# Substitutions in a nanobody against a GntR family regulator

The target is a GntR family transcriptional regulator from Phytoactinopolyspora.

Target sequence: MVIPKFDPHADEPGYLYMKLADHVASYIETGDLVPGSRLPGEEEFAAQHDVSVGTVRRATDELRERGLVVTLPAKGTYIVNPDRKPSATREPTSREP

Starting nanobody sequence: QVQLQESGGGLEQAGDSLRLSCAASGLPVRLFAMGWFRQAPGKEREFVAYIEPVFGDTYYTNSVKGRFTISRDNAKNTVYLQMNSLKPEDTAVYYCARIRRGETDGSPLYYSYWGQGTQVTVSS

Here is the predicted structure of the unmutated complex.
């Protein structure tokens, strides 16, 4: 199956990184991107989607802000694995307002 | 354009239940961390609850844990806050928002794309 890439040359520059982030999030939701797997490096990811490295970096930051990926120093960026998260009863209430 | 519209507030008695709704347009709530904040008169806005994207894990501030439940209906693109065992201390304007997380565990929660809020008043 060939999944079409979105058009990186659209005249909506303020939305490109959000569209890429939503694209990735949707494949995590369907299970096409496996929880716990590693995203490609920024240069490889940019080439795969015909976008700038800056766009990939902003999209990755967006996914991190949503809680869908985590960056491990010297290891890379990984899709969050819900089976390895602390239990839902470990809410961070003591460290949040 | 993102719009969030809160509804379902009202005047209740202590011990009553109430369900708030947040209808969203311009973002699919299933793909974002969504949450509720509240602001009582003369106080700063405080975090109440949020639900994570995709897998739907939930988090609550201590004062509402066990009494409030956040949920969502992805088909209606709507986030809910079920409030049980209401207390006068729950009196506030309630806001729905997209939650943003910092880079590290324990970082402050941030919010964006919030509406006008809905008033909840709980009398003793």
């Amino acid at each position: 199956m060939v999944i079409p890439k979105f058009d990186p040359h659209a005249d909506e520059p303020g939305y490109l990184y959000m569209k890429l982030a939503d694209h990735v999030a949707s494949y995590i939701e369907t299970g096409d991107l496996v929880p716990g797997s590693r995203l490609p490096g920024e240069e490889e990811f940019a080439a795969q989607h015909d976008v700038s490295v800056g766009t990939v970096r902003r999209a990755t930051d967006e996914l991190r802000e949503r809680g869908l990926v985590v960056t491990l120093p010297a290891k890379g960026t990984y899709i969050v694995n819900p089976d390895r998260k602390p239990s839902a009863t470990r809410e961070p209430t003591s460290r949040e307002p | 354009q993102v719009q969030l519209q809160e509804s379902g507030g009202g005047l209740e008695q202590a011990g009553d239940s109430l369900r708030l709704s947040c209808a969203a347009s311009g973002l699919p709530v299933r793909l974002f961390a969504m949450g509720w904040f509240r602001q009582a008169p003369g106080k700063e806005r405080e975090f109440v609850a949020y639900i994570e994207p995709v897998f739907g894990d939930t988090y609550y501030t201590n004062s509402v844990k066990g009494r409030f439940t956040i949920s969502r209906d992805n088909a209606k693109n709507t986030v809910y806050l079920q409030m049980n065992s209401l207390k006068p201390e729950d009196t506030a304007v309630y806001y729905c928002a997209r939650i943003r997380r910092g880079e590290t565990d324990g970082s402050p929660l941030y919010y964006s794309y919030w509406g006008q809020g809905t008033q909840v008043t709980v009398s003793s």

Nothing here is measured in a lab: every structure and every effect is a computed prediction.

1. The first variant changes P to Y at position 53, in the nanobody's CDR2, where the proline rests against target residues R66 and L68. Predicted affinity is lower, so the starting design remains the parent sequence. The variant cannot be placed reliably on the target, but a plausible reason is that tyrosine is too large for the space proline fills.

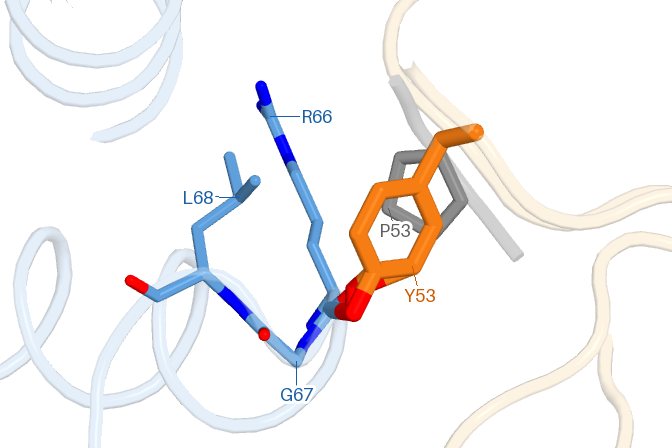
P to Y at position 53, with the old side chain in gray, the new one in orange, and target R66, G67 and L68 in blue. Each close-up shows one of several predicted models, with close polar atoms joined by dashes; only those that persist from model to model count as bonds in the text.

2. Next comes L to I at position 31, in CDR1. The leucine touches target A25, and its backbone hydrogen bonds to target R66. This variant is a poorer predicted binder and is dropped. Its contacts are uncertain, though isoleucine branches closer to the backbone and may sit awkwardly against the target helix.

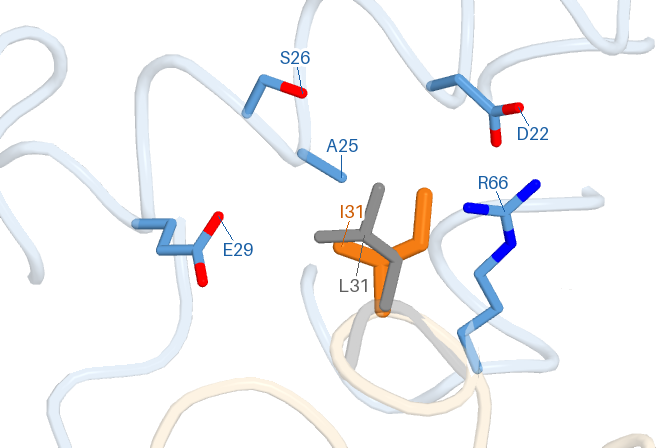
L to I at position 31, overlaid on the parent pose near target A25, E29 and R66.

3. Changing F to G at position 55 removes a CDR2 ring that lies against target I28 and P82. Predicted affinity is lower, and the phenylalanine stays. No dependable pose emerges; glycine probably leaves this hydrophobic patch uncovered and loosens the loop.

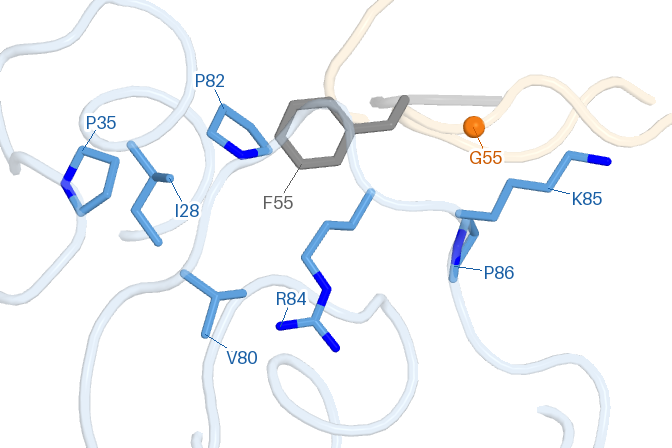
F to G at position 55, with target I28, P35, V80 and P82.

4. In CDR1, F to Y at position 32 adds a hydroxyl to a ring that contacts target M18 and R66. Predicted affinity is higher, and this variant becomes the parent sequence. The tyrosine keeps both contacts, reaches target D22, and hydrogen bonds to D22 and R66. The hydroxyl likely helps by giving these charged neighbors a polar partner while the ring stays packed.

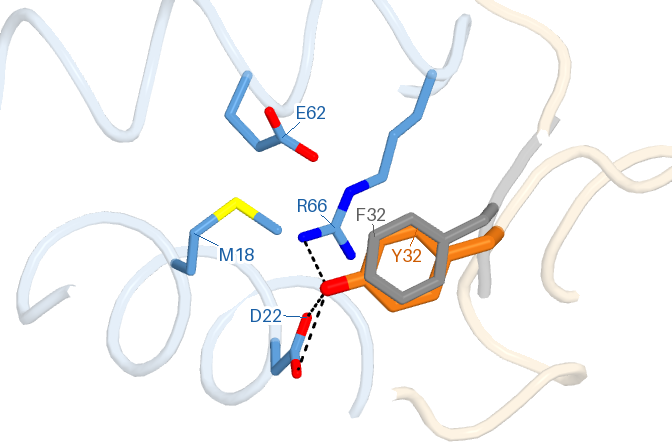
F to Y at position 32, among target M18, D22, E62 and R66.

5. Two CDR3 substitutions come together: I to N at position 99 and R to Q at position 101. The isoleucine touches target P92, while the arginine lies against target E65 and G67 and pairs its backbone with that of E65. The result is a far poorer predicted binder, and neither is kept. The pose is unresolved. Losing either a hydrophobic contact or a positive charge near E65 could be responsible.

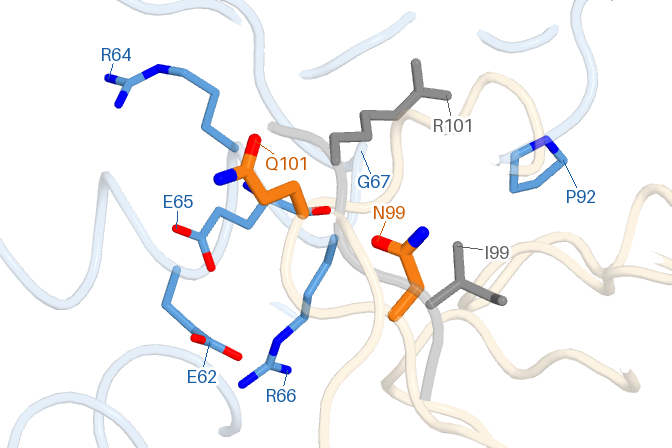
I to N at position 99 and R to Q at position 101, overlaid on the parent pose with target E65, G67 and P92.

6. This variant combines P to F at position 53, Y to F at position 59 and Y to F at position 110. The first two, in CDR2, contact target R66 and L68 and target A88 respectively; the third, in CDR3, contacts target R95. Predicted affinity is much lower, and the parent sequence stands. No trustworthy pose is available. Crowding at position 53 would agree with variant 1, but the missing hydroxyls may also matter.

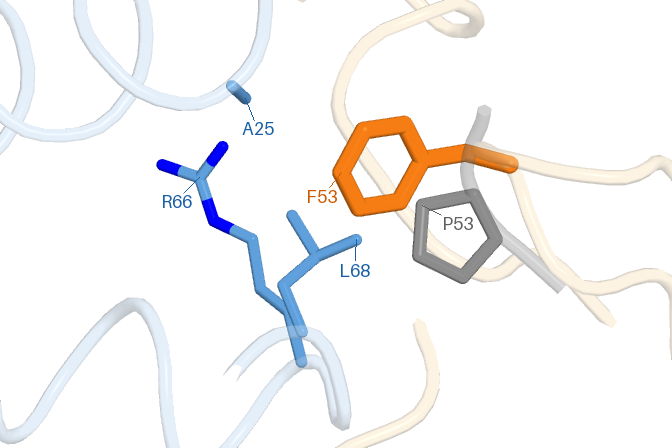
P to F at position 53, overlaid on the parent pose with target A25, R66 and L68.

7. Each CDR receives a substitution: Y to R at position 32, Y to H at position 50 and G to A at position 102. Nanobody Y32 hydrogen bonds to target D22 and R66, Y50 touches target P92, and G102 has no consistent partner. The variant is a much poorer predicted binder and is discarded. Its placement is uncertain. An arginine beside target R66 might be repelled, although that effect is not isolated.

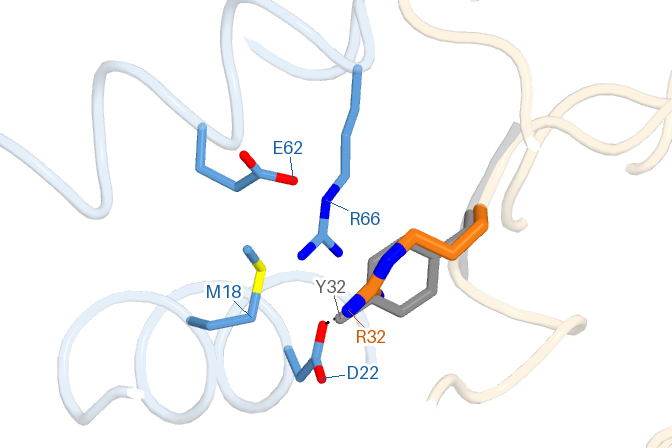
Y to R at position 32, near target M18, D22, E62 and R66.

8. A to Y at position 33 enlarges a CDR1 residue that only grazes target R66. Predicted affinity is far lower, so the parent sequence keeps its alanine. There is no reliable pose to inspect, but the ring may be hard to accommodate with the surrounding loops as they are.

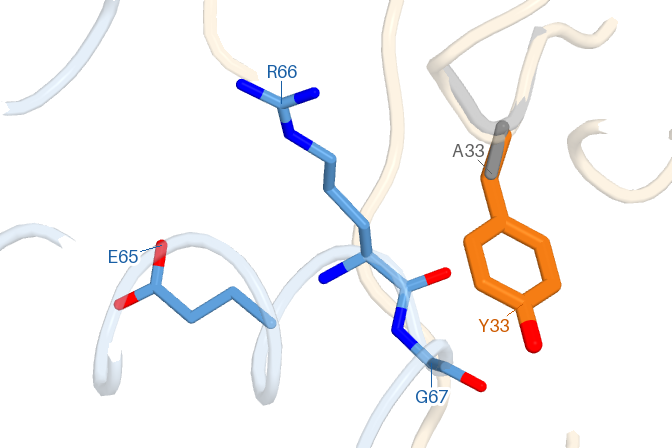
A to Y at position 33, overlaid on the parent pose with target E65, R66 and G67.

9. L to Y at position 31 replaces a leucine that now touches target D22 and A25, with its backbone bonded to target R66. Predicted affinity is essentially unchanged, and the substitution is not adopted. The tyrosine keeps those contacts, reaches target S26 and hydrogen bonds to target E29. Elsewhere, nanobody F37 and Y110 pick up target P92 and E96. The contacts do not explain why these additions bring no gain.

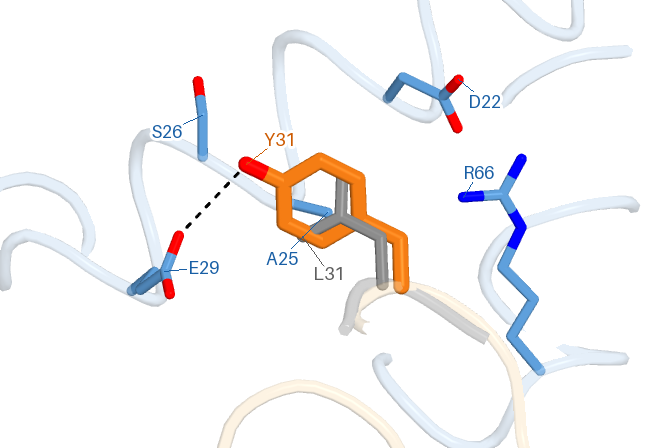
L to Y at position 31, with target D22, A25, S26, E29 and R66.

10. Here the substitutions are L to V at position 31, Y to R at position 50 and Y to I at position 110. On the target, the leucine touches D22 and A25, and the tyrosines touch P92 and R95 respectively. A far poorer predicted binder results, and all three are dropped. The pose is indeterminate. Valine branches early, like the isoleucine of variant 2, but removing two aromatic contacts could equally be the cause.

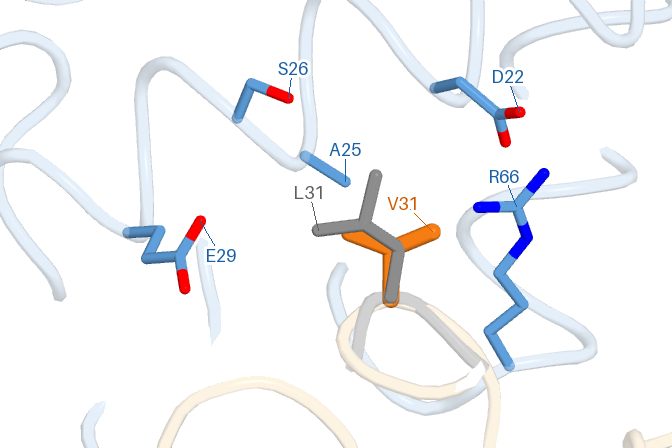
L to V at position 31, overlaid on the parent pose with target D22, A25 and R66.

11. V to L at position 54 adds one carbon to a CDR2 side chain nestled among target I28, E29 and L68. Predicted affinity is much lower, and valine is retained. Although the new contacts cannot be read with confidence, the result suggests a snug site where shape matters as well as hydrophobicity.

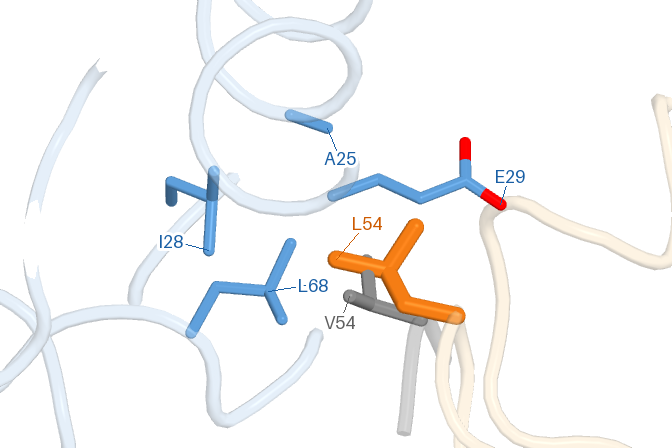
V to L at position 54, among target A25, I28, E29 and L68.

12. This variant joins L to Y at position 31 with D to G at position 57, in CDR2, and Y to A at position 111, in CDR3. The leucine touches target D22 and A25, the aspartate forms a salt bridge with target K85, and the tyrosine lies against target S94 and E96. It is a better predicted binder, and all three enter the parent sequence. Nanobody Y31 spans target D22, A25, S26 and E29, hydrogen bonding to E29, while A111 pairs its backbone with target T93. The K85 salt bridge disappears, as does the bond from nanobody Y32 to target D22. Since Y31 alone is neutral, the gain probably needs one or both of the smaller residues, which may let the loops settle differently.

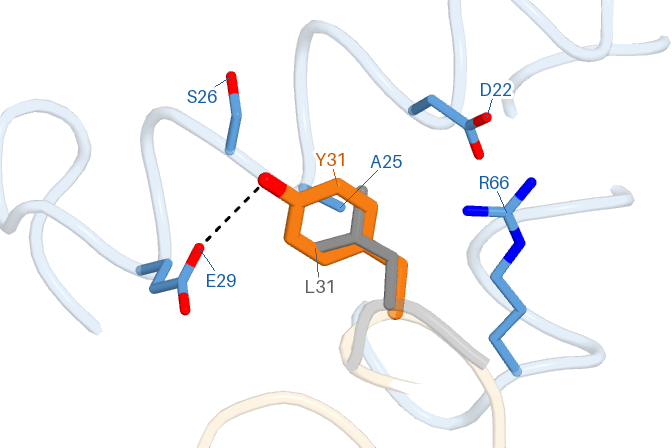
L to Y at position 31, alongside target D22, A25, S26 and E29.

13. A to Y at position 33 is now made in the new parent sequence, where the alanine still only brushes target R66. Predicted affinity is higher, and the tyrosine is carried forward. Its ring packs against R66, nanobody F55 reaches target P35, and target E62 exchanges nanobody R98 for Y32 and R100 as partners. Only the three substitutions of variant 12 separate this from variant 8, so they presumably allow the ring to fit. One substitution can have opposite effects in two backgrounds.

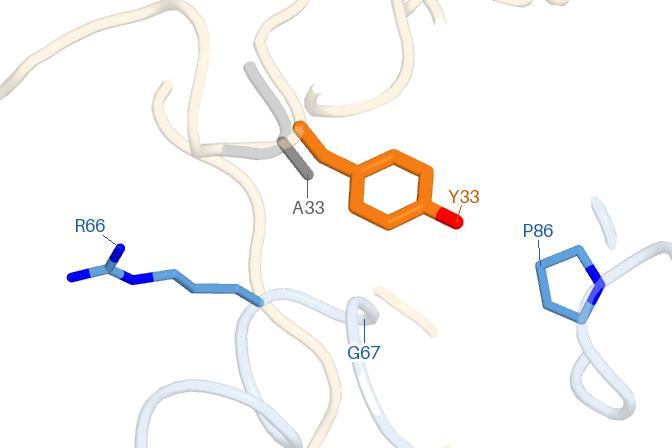
A to Y at position 33, with target R66, G67 and P86.

14. The next variant carries P to A at position 53 and, in CDR3, T to D at position 104 and P to V at position 108. The prolines touch target L68 and P97 respectively, and the threonine has no stable contact. Predicted affinity is lower, leaving the parent sequence unchanged. The alanine still meets L68, the aspartate finds no partner, and the valine skims target R90 and T93. Despite new salt bridges elsewhere, nanobody R100 loses its bridges to target E62 and E65, and Y31 its bond to target E29. These losses may explain the decline, but cannot be assigned to one substitution.

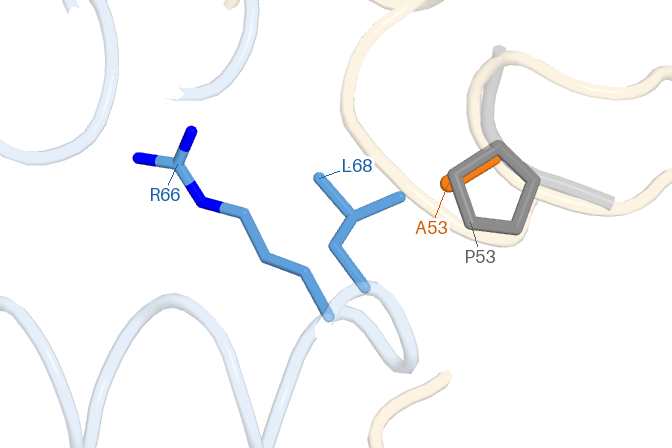
P to A at position 53, beside target R66 and L68.

15. Y to R at position 31 replaces the ring that covers target D22, A25 and S26 and hydrogen bonds to E29. The variant is a far poorer predicted binder and is set aside. It has no well-defined pose. Nearby acidic residues might seem to invite arginine, but this helix face appears to prefer the packing of leucine or tyrosine.

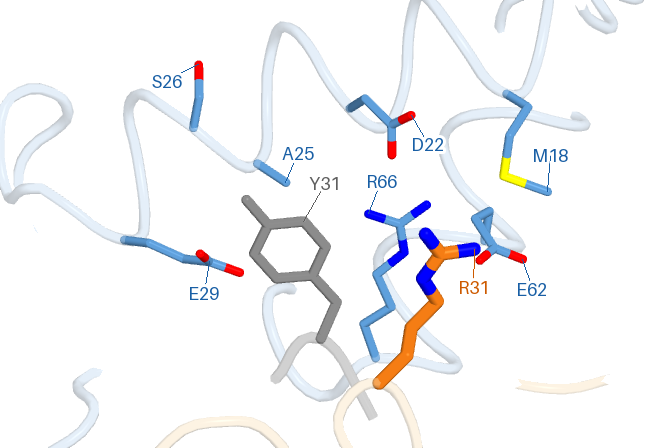
Y to R at position 31, with target D22, A25, S26 and E29.

16. In CDR3, R to V at position 101 is paired with P to V at position 108. The arginine contacts target E65 through packing and a backbone hydrogen bond, and the proline touches target P97. Predicted affinity is higher, and both valines join the parent sequence. Nanobody V101 preserves both E65 interactions, V108 makes only glancing contact with target R90, and Y33 gains a hydrogen bond to target K85. A charge at position 101 thus seems dispensable, though neither valine can be credited alone.

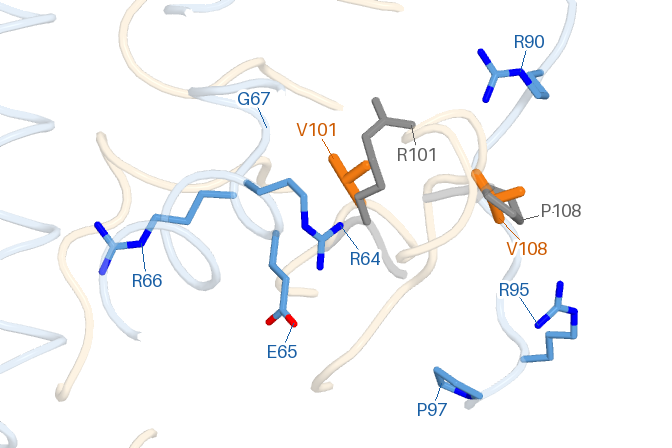
R to V at position 101 and P to V at position 108, with target E65, R90 and P97.

17. This variant makes Y to F at position 32, Y to W at position 59 and V to L at position 101. Nanobody Y32 hydrogen bonds to target E62 and R66, Y59 touches target A88 and E91 and bonds to the A88 backbone, and V101 holds target E65. Predicted affinity is far lower, and none is kept. The phenylalanine still touches R66 but makes neither hydrogen bond, the tryptophan scarcely reaches A88, and the leucine keeps the E65 contacts and adds target G67. The lost tyrosine bonds are the likeliest cause, consistent with variant 4.

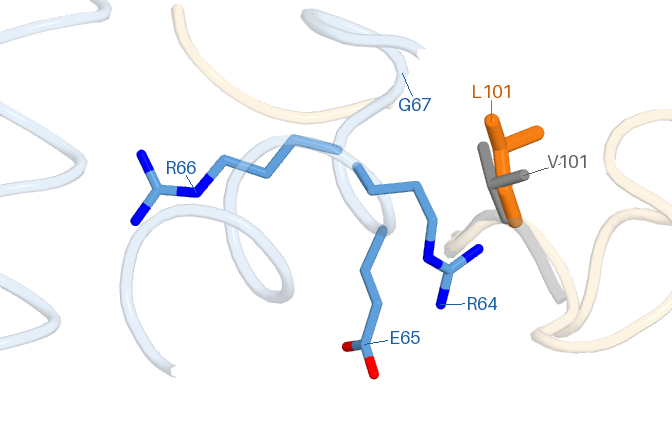
V to L at position 101, near target R64, E65, R66 and G67.

18. R to W at position 30 replaces a CDR1 arginine that forms a salt bridge with target E29. This gives a much poorer predicted binder, and the arginine stays. The tryptophan packs against E29 and hydrogen bonds to it, while nanobody R100 loses its bridge to target E62. A neutral hydrogen bond apparently does not make up for the charge pair.

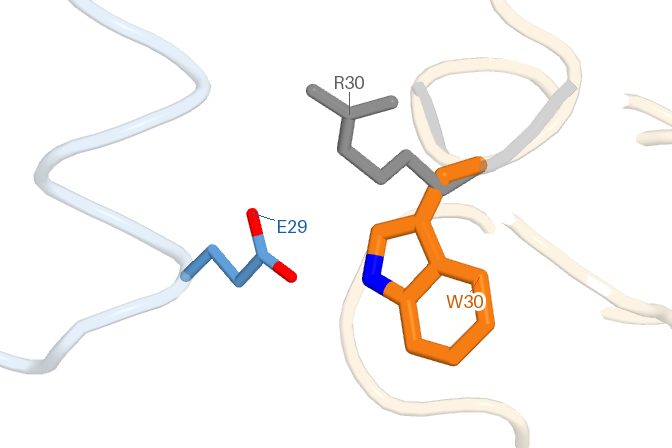
R to W at position 30, beside target E29.

The best design overall is variant 16, a far better predicted binder than the start, with a confidently modelled interface. It differs from the start by carrying Y31, Y32, Y33, G57, V101, V108 and A111.

Final nanobody sequence: QVQLQESGGGLEQAGDSLRLSCAASGLPVRYYYMGWFRQAPGKEREFVAYIEPVFGGTYYTNSVKGRFTISRDNAKNTVYLQMNSLKPEDTAVYYCARIRVGETDGSVLYASYWGQGTQVTVSS

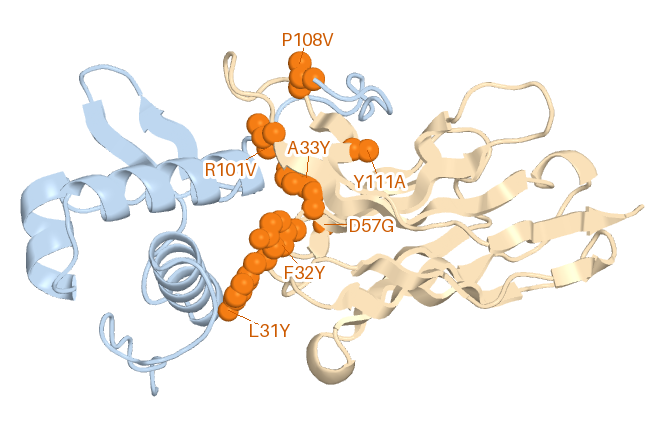
The final complex, with the target in pale blue, the nanobody in pale orange and the side chains that differ from the start as orange spheres.

Against the target's charged helices, the predictions favor a nanobody with arginine at position 30 to meet target E29, and tyrosine at 32 to hydrogen bond around target R66. Position 31 suits leucine or tyrosine, and tyrosine at 33 helps only in the background containing Y31, G57 and A111. For the hydrophobic patch of target I28, P35, L68 and P82, they favor compact P53 and V54 beside an aromatic F55. In CDR3, the preferred design pairs R100 with target E62 and E65, and uses backbone hydrogen bonds from position 101 to target E65 and from 109 and 111 to target T93. Nanobody F37, F47, Y50 and I99 surround target P92, while Y59 bonds to target A88, though none of these is varied alone.

The predictions disfavor extra bulk at nanobody positions 53 and 54, glycine at 55, isoleucine or arginine at 31, and tryptophan at 30. Overall, they point to a binder that fits the hydrophobic patch closely and offers hydroxyls or well-placed opposite charges to the helices around it.